Q: The target is the gamma-glutamylcyclotransferase AIG2-like domain-containing protein from Oceanithermus: MEVAGVFAYGSLLPGERYHAVARRAGLLRRTPARLEGHRLYALPAGYPAAVPGAGAVEGELFEFRDLEAALRVLDRFEAADGLYRRVVVRVKTPAGVRRAWAYLAEAAAVARRGGVPWPSGRWRGRRA

The starting binder is a nanobody, numbered sequentially along its chain: QVQLVESGGGMVQPGGSLRLSCAASGFTFSKYDMSWVRRAPGKGPEWVSTIIVLFNIASYAESVEGRFTISRDNAKNTLYLQMNSLKPEDTALYYCAKSRHPNFPREIDYWGQGTQVTVSS

Predicted complex (target, then binder):
């Protein structure tokens, strides 16, 4: 199964602070997607991190004109924090399961940053 | 020492325009993502717009896209927000915000005191 794109679940999502970075990277298509076997945390700095664990994370599968070029852009953006690693995951979409890159954190790193569980798994639309 | 001083707020009728300014000092202005955040009466902070150093591009909240324009003048260390087609729901205290570090752009490091925008008949 070919890697289709990038699973976005945080600040890269539409309406979020850094969605413009994804568009600049050549974003072509967005599909609702769900990453199972992962839990979402909110960081005190105001953005999320997903880690392996019981639960699910809601987001979108982003497909790009040129995935390798997009990954170079997104890696520069995501590497700045030092929190995330890029890994291949499987996400559920309305059209079936797709392989995607995701920027994930480890539980210990999230704990050191003061991360708080975000049980809904959904960052977008997170009004109190 | 970092300072952010907002100005340009005021009262305006619906459909009107205002231009906000934020004078920045105490850091290398051109290296940092800069944001506008607003706080309406009785509400928490709402992100409005960010000008992003990576690729020199702008990002906007859905509620303001097409009406507001963020810009910066690195020679004057000044951030701007041009607000057009203003609506009563745009009424808020508007803050200029600096990211913590060029390598951690999502963290907000410092906020100004804010400038009041009131859109009312």
């Amino acid at each position: 199964m070919e890697v289709a794109g990038v699973f976005a679940y945080g600040s890269l999502l539409p309406g979020e602070r850094y969605h413009a970075v994804a568009r600049r990277a050549g974003l072509l298509r967005r599909t609702p997607a769900r990453l199972e076997g992962h839990r979402l945390y909110a960081l005190p700095a105001g953005y999320p991190a997903a880690v392996p664990g019981a639960g699910a994370v809601e987001g979108e599968l982003f497909e790009f004109r040129d995935l390798e070029a997009a990954l170079r852009v997104l890696d520069r953006f995501e590497a700045a924090d030092g929190l995330y690693r890029r890994v291949v995951v499987r996400v559920k979409t309305p059209a079936g399961v797709r392989r995607a890159w995701a920027y994930l954190a480890e539980a210990a790193a999230v704990a050191r940053r003061g991360g708080v569980p975000w049980p809904s798994g959904r960052w977008r639309g997170r009004r109190a | 020492q970092v300072q952010l001083v907002e100005s340009g707020g005021g009262m305006v009728q619906p459909g009107g325009s205002l231009r906000l300014s934020c004078a920045a000092s105490g850091f290398t202005f051109s290296k940092y993502d800069m944001s506008w955040v607003r706080r309406a009466p009785g509400k928490g902070p709402e992100w409005v717009s960010t000008i992003i150093v990576l690729f020199n591009i702008a990002s906007y909240a859905e509620s303001v896209e097409g009406r507001f324009t963020i810009s910066r003048d690195n020679a004057k260390n000044t951030l701007y927000l041009q607000m057009n087609s203003l609506k009563p729901e745009d009424t808020a205290l508007y803050y200029c915000a600096k990211s913590r570090h060029p390598n951690f752009p999502r963290e907000i490091d410092y906020w100004g005191q804010g400038t009041q925008v009131t859109v009312s008949s």

A: Nothing here is measured; all structures and effects on binding are a model's predictions.

Q: Will the target be bound less tightly after the binder mutation Arg106Tyr?

A: No, about equally tightly, by prediction. In CDR3, Arg106 forms salt bridges with target Glu78 and Asp81 and hydrogen bonds with Ser11 and Arg17. Tyrosine loses these but still lies against target Tyr18, Tyr47 and Phe77, suggesting that the charge brings little net benefit. The start remains the parent sequence.

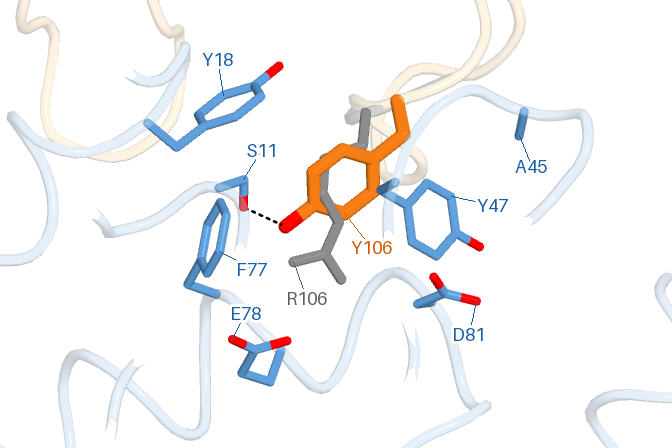
Arg106Tyr, with the old side chain gray, the new one orange, and target residues including Tyr18, Glu78 and Asp81 blue. Here and below, any dashes link polar atoms that lie close in one sampled model; the text follows the consensus of the predictions, so the two can differ.

Q: Is the His101Glu+Glu107Asp mutant a stronger or weaker binder than the parent sequence?

A: Stronger, the model predicts, so both CDR3 mutations carry forward. Position 101 has no steady target contact either way, and 107 stays against target Ala45. Binder Leu54 gains contact with target Arg76, but that hardly explains the improvement, and neither mutation can be credited alone.

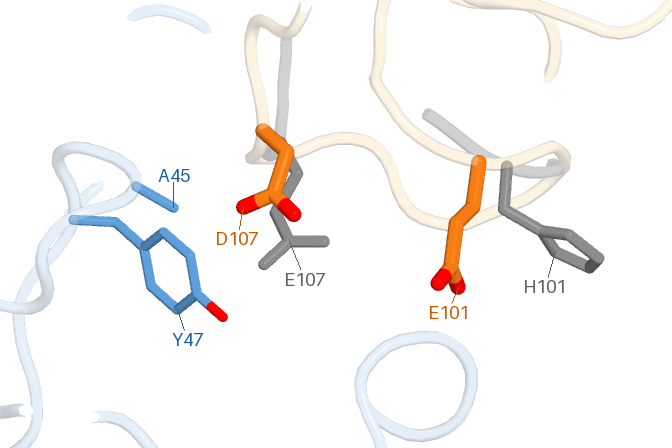
His101Glu+Glu107Asp, with target Ala45 and Tyr47.

Q: Does binding survive Ile57Val intact?

A: No, predicted binding weakens, and isoleucine stays. In CDR2, Ile57 rests on Ala20 and Val21 of a target helix. Valine, one carbon smaller, reaches only Ala20, and binder Leu54 loses target Arg76. The lost packing may outweigh new contacts made by binder Ser59.

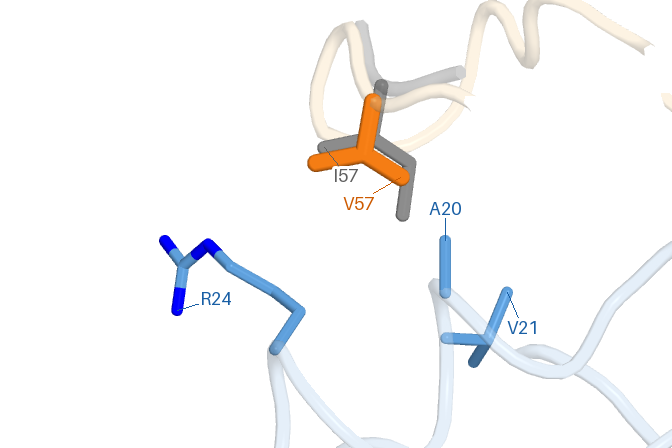
Ile57Val, with target Ala20, Val21 and Arg24.

Q: Is Arg106Ala an upgrade?

A: Yes, a predicted upgrade, and it joins the parent sequence. Alanine gives up the salt bridges and aromatic contacts, keeps the backbone hydrogen bond to target Arg17, and meets Ala45. Binder Arg100 now reaches target Pro44 and Ala45. A small residue may let CDR3 settle in a way that arginine and tyrosine do not.

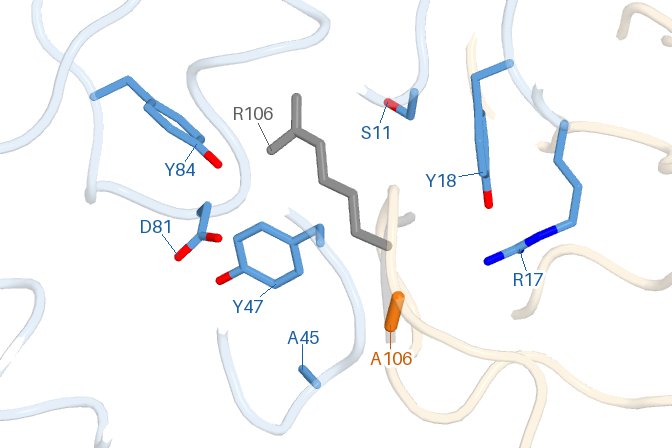
Arg106Ala, with target Arg17, Ala45, Tyr47 and Asp81.

Q: After Phe104Gly, does the binder attach better than before?

A: No, it is expected to attach about as before, so the parent sequence stands. Phe104 in CDR3 only grazes target Tyr18, and glycine grazes Tyr18 and Ala80. The ring seems to contribute little.

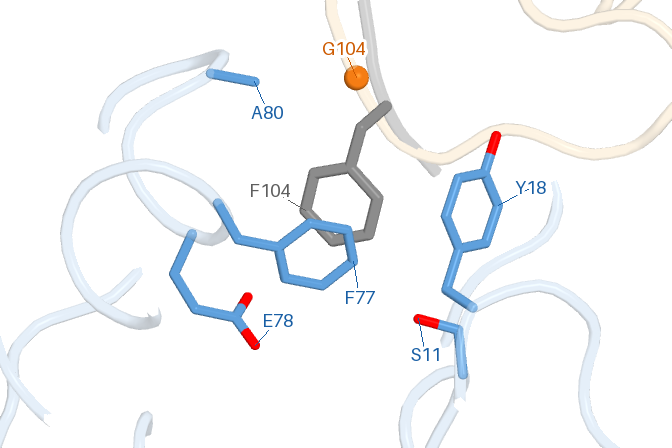
Phe104Gly, with target Tyr18, Phe77 and Ala80.

Q: Will the target be held less tightly after Pro105Tyr?

A: Yes, less tightly in the model, so proline stays. This CDR3 residue nestles against target Tyr18 and Phe77, whereas tyrosine merely brushes Arg17. Proline's compact ring probably suits that aromatic surface and may also steady the loop.

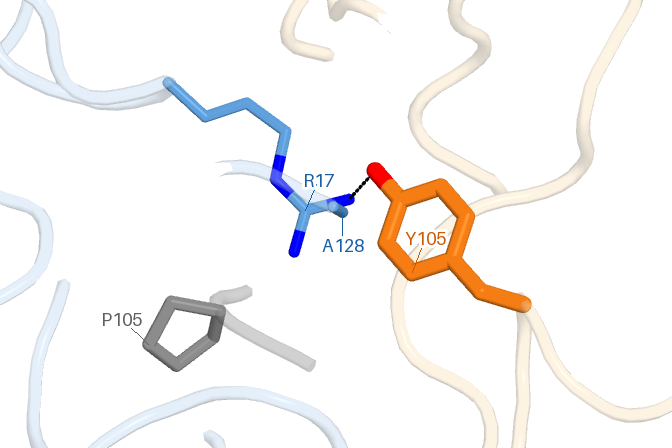
Pro105Tyr, with the old binder laid onto the new pose beside target Arg17 and Ala128.

Q: Is Phe104Pro+Ala106Gly stronger or weaker than the parent sequence?

A: Neither; its computed binding is about on par, and it is not kept. Pro104 gains packing against target Ala80 and Asp81, while Gly106 loses target Ala45 but retains the backbone bond to Arg17. The changes may cancel, or both may be minor.

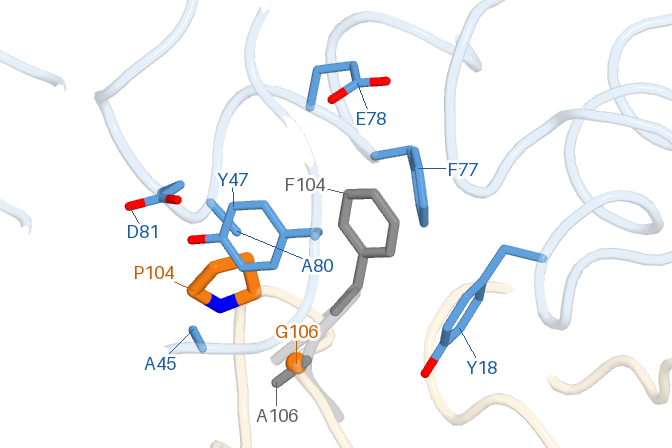
Phe104Pro+Ala106Gly, with target Ala45, Ala80 and Asp81.

Q: Does binding come through Ile57Leu intact?

A: Yes, intact but no better in the prediction, so Ile57 remains. Both isomers cover target Ala20, Val21 and Arg24, which suggests that hydrophobic reach matters more here than where the side chain branches.

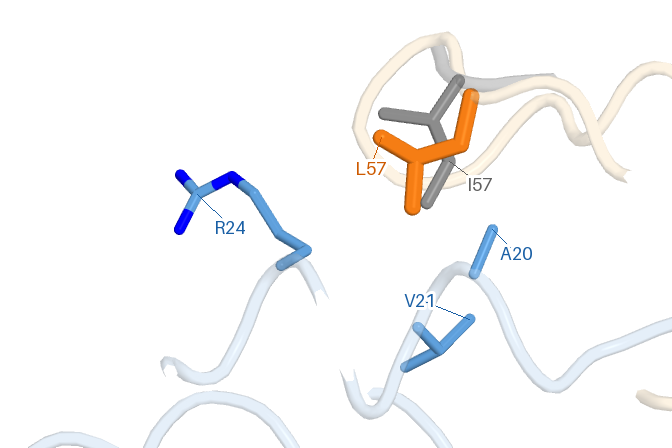
Ile57Leu, with target Ala20, Val21 and Arg24.

Q: Is Ser35Gln+Ser59Phe an upgrade?

A: No, a large predicted downgrade, and it is dropped. Ser35 in CDR1 lightly touches target Arg17, and Ser59 in CDR2 hydrogen-bonds to that residue's backbone. Phenylalanine has no hydroxyl for such a bond, and either larger residue might crowd the site, but the mutant cannot be placed reliably enough to tell.

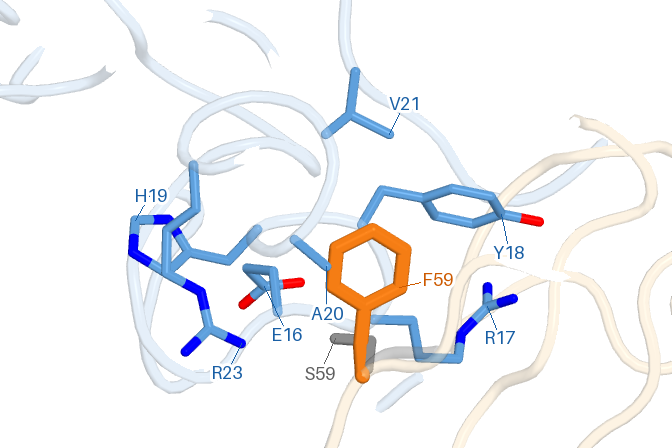
Ser59Phe, with the mutant laid onto the parent's pose near target Glu16, Arg17 and Ala20.

Q: Does the binder attach better after Leu54Met+Ile57Leu?

A: No, modelled attachment is about as before, and the parent sequence is unchanged. Methionine, like Leu54 in CDR2, lies against target Arg76 and Phe77, and Leu57 keeps isoleucine's contacts, though binder Arg100 slips off target Ala45. Both positions appear to accept similarly sized hydrophobic residues.

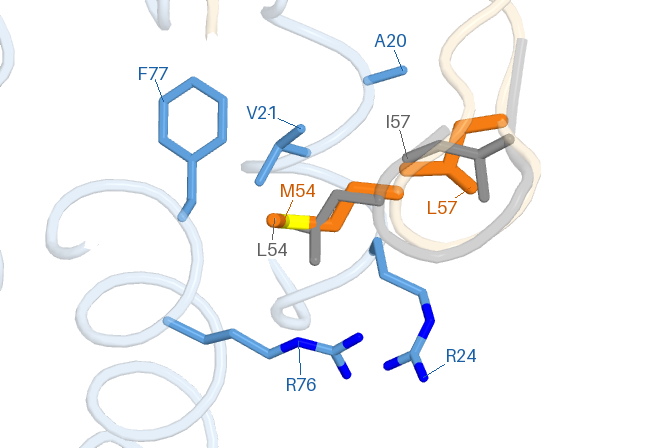
Leu54Met+Ile57Leu, with target Val21, Arg24, Arg76 and Phe77.

Q: Will the target be bound less tightly after Thr50Ala?

A: Yes, far less tightly, the model predicts, so threonine stays. Thr50 in CDR2 only skims target Arg17, yet the mutant has no dependable binding pose. So faint a contact does not explain the loss; perhaps threonine supports the surrounding binder surface.

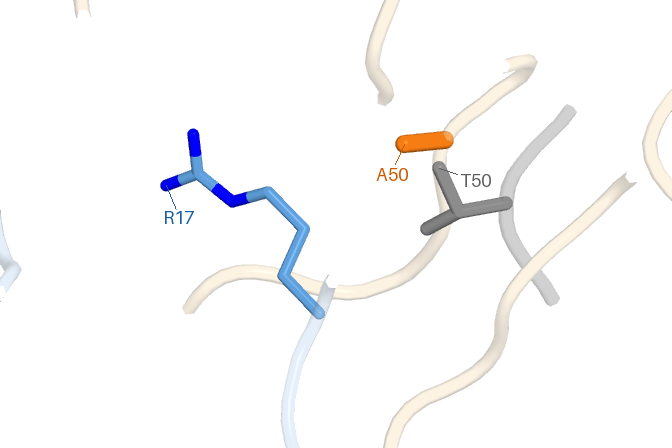
Thr50Ala, with target Arg17.

Q: Is Ile52Ser+Leu54Phe a stronger or weaker binder than the parent sequence?

A: Far weaker by prediction, and neither mutation is kept. In CDR2, Ile52 sits against target Tyr18, and Leu54 against target Arg76 and Phe77. The pair removes hydrophobic bulk at one spot and adds a rigid ring at the other. With the resulting pose uncertain, either could be responsible.

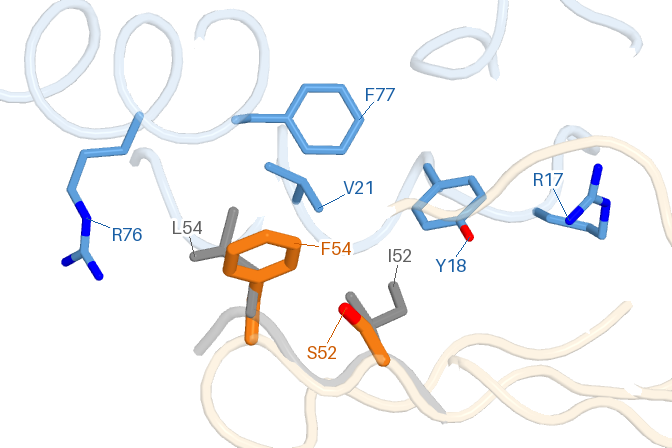
Ile52Ser+Leu54Phe, laid onto the parent's pose beside target Tyr18, Arg76 and Phe77.

Q: Does binding survive Arg100Tyr+Phe104Tyr intact?

A: No, it is predicted to weaken, so the parent sequence stands. Tyr100 in CDR3 still meets target Ala45 but loses arginine's hydrogen bond to the Pro44 backbone. Tyr104 gains target Tyr47, Ala80 and Asp81, and binder Asp107 forms a salt bridge with target Arg17. Added contacts need not help, and these leave the decline unexplained.

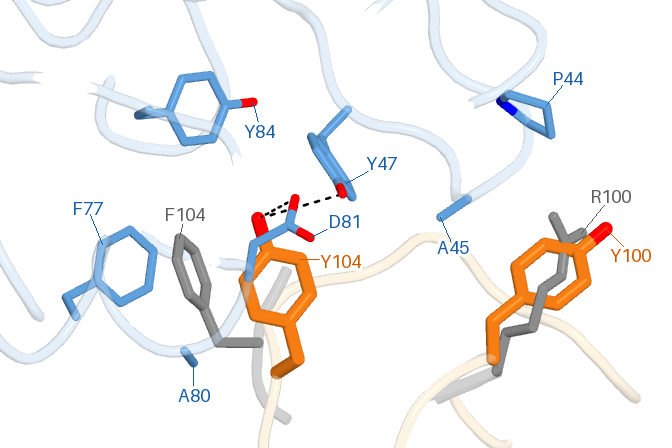
Arg100Tyr+Phe104Tyr, with target Pro44, Ala45, Tyr47 and Asp81.

Q: Is Ile52Ser alone an upgrade?

A: No, a steep downgrade in the model, and it is set aside. With small, polar serine replacing the isoleucine against target Tyr18, no trustworthy pose emerges. That hydrophobic contact looks important, and this mutation could by itself account for the result with Leu54Phe.

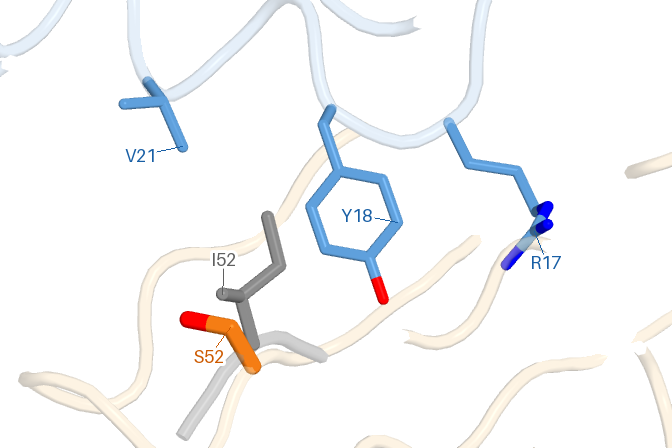
Ile52Ser, laid onto the parent's pose beside target Arg17, Tyr18 and Val21.

Q: After Ser35Trp+Ser59Phe, does the binder attach better?

A: No, it is expected to attach far less well, so both serines stay. Their contacts with target Arg17 again give way to an uncertain pose. Ser59Phe is common to both mutants, but each also enlarges position 35, so the cause remains open.

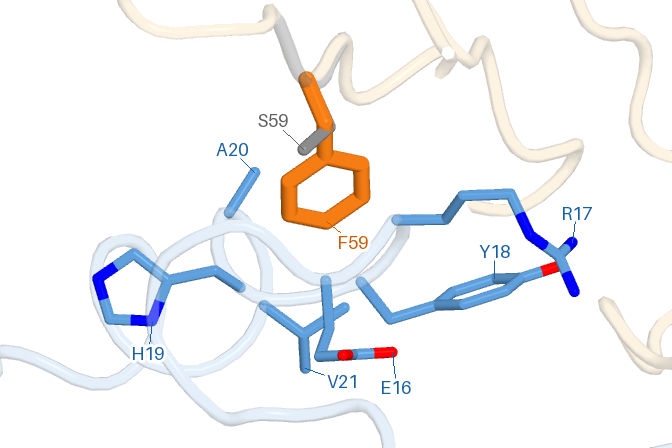
Ser59Phe, with this mutant laid onto the parent's pose near target Arg17, His19 and Ala20.

Q: Will the target be held less tightly after Asp33Leu+Thr50Gln?

A: Yes, far less tightly by prediction, and the pair is discarded. Asp33 in CDR1 hydrogen-bonds to target Tyr18, which leucine's side chain cannot do, and glutamine may fit poorly in threonine's place beside target Arg17. The model finds no convincing pose, and the two effects cannot be separated.

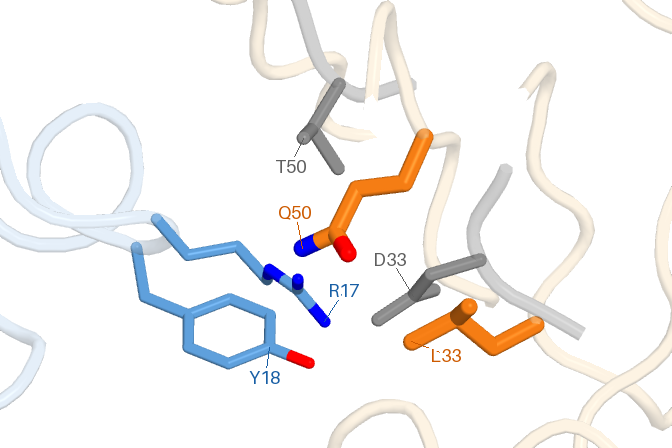
Asp33Leu+Thr50Gln, with target Arg17 and Tyr18.

Q: Is Ile57Val+Ala106Ser stronger or weaker than the parent sequence?

A: Neither; it is computed to be about level and is not adopted. Val57 loses target Val21, and Ser106 loses target Ala45 while keeping the backbone bond to Arg17. Binder Phe55 picks up Val21, and binder Thr50 and Ser59 close in on Arg17, which may offset the cost valine shows alone in an earlier parent sequence.

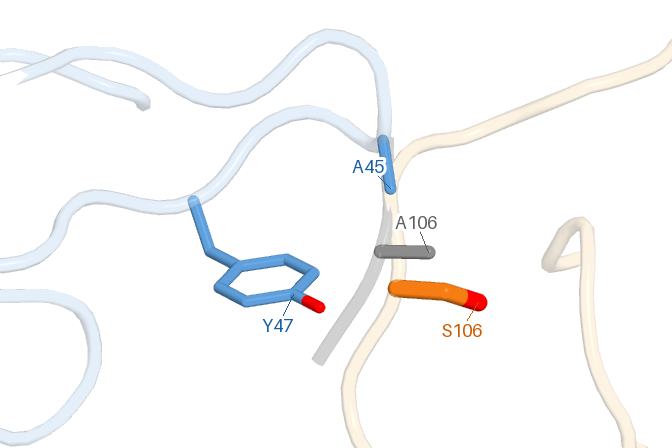
Ala106Ser, with target Ala45 and Tyr47.

Q: Does binding survive Ser99Ile+Phe104Gln intact?

A: Yes, and predicted binding improves greatly, so both CDR3 mutations are kept. Where phenylalanine only grazes target Tyr18, Gln104 makes a backbone hydrogen bond to it, and also hydrogen-bonds to and rests against target Tyr47. Ile99 lightly touches target Arg17 and Tyr18, where serine has no steady contact. Binder Arg100 loses its bond to target Pro44. Glutamine's amide plausibly suits the tyrosine's polar edge, and isoleucine may brace the loop, but neither is tested alone.

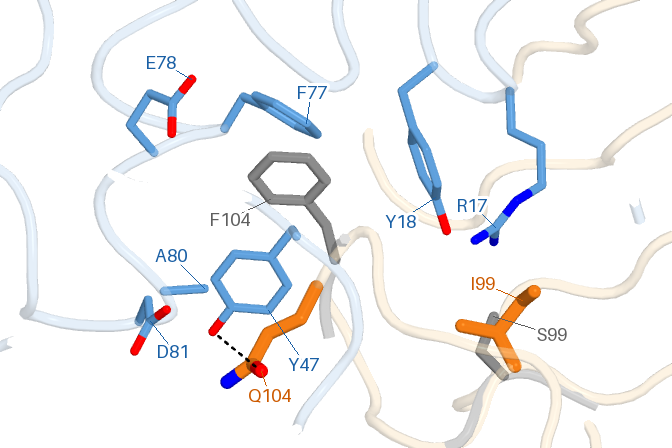
Ser99Ile+Phe104Gln, with target Arg17, Tyr18 and Tyr47.

Q: Which design is best overall?

A: The one carrying Ser99Ile+His101Glu+Phe104Gln+Arg106Ala+Glu107Asp, predicted to bind far better than the start, with a confidently modelled interface: QVQLVESGGGMVQPGGSLRLSCAASGFTFSKYDMSWVRRAPGKGPEWVSTIIVLFNIASYAESVEGRFTISRDNAKNTLYLQMNSLKPEDTALYYCAKIREPNQPADIDYWGQGTQVTVSS

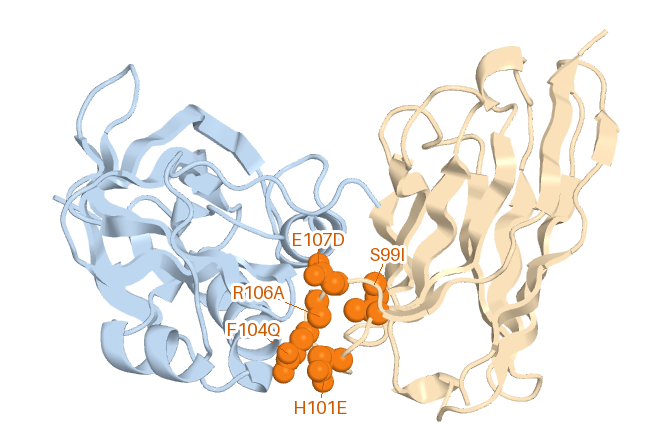
The whole final complex, with the target pale blue, the binder pale orange, and side chains that differ from the start as orange spheres.

Q: What does this target want from a binder?

A: The predictions favor a close fit around the target's Arg17 and Tyr18 loop, with hydrogen bonds from binder Asp33 and Ser59, hydrophobic packing from Trp47 and Ile52, and threonine retained at 50. Against the target's helices they favor hydrophobic CDR2 residues: leucine or methionine at 54 and isoleucine or leucine at 57, alongside Phe55.

In CDR3 they favor Ile99 together with Gln104, proline at 105, a small residue at 106, and Glu101 together with Asp107, which in the final model forms a backbone hydrogen bond with target Ala45 and a salt bridge with target Arg126.

They argue against serine at binder position 52, alanine at 50, tyrosine at 105, and valine at 57 on its own. They also disfavor enlarging 35 and 59 together, and the pairs Asp33Leu+Thr50Gln and Arg100Tyr+Phe104Tyr.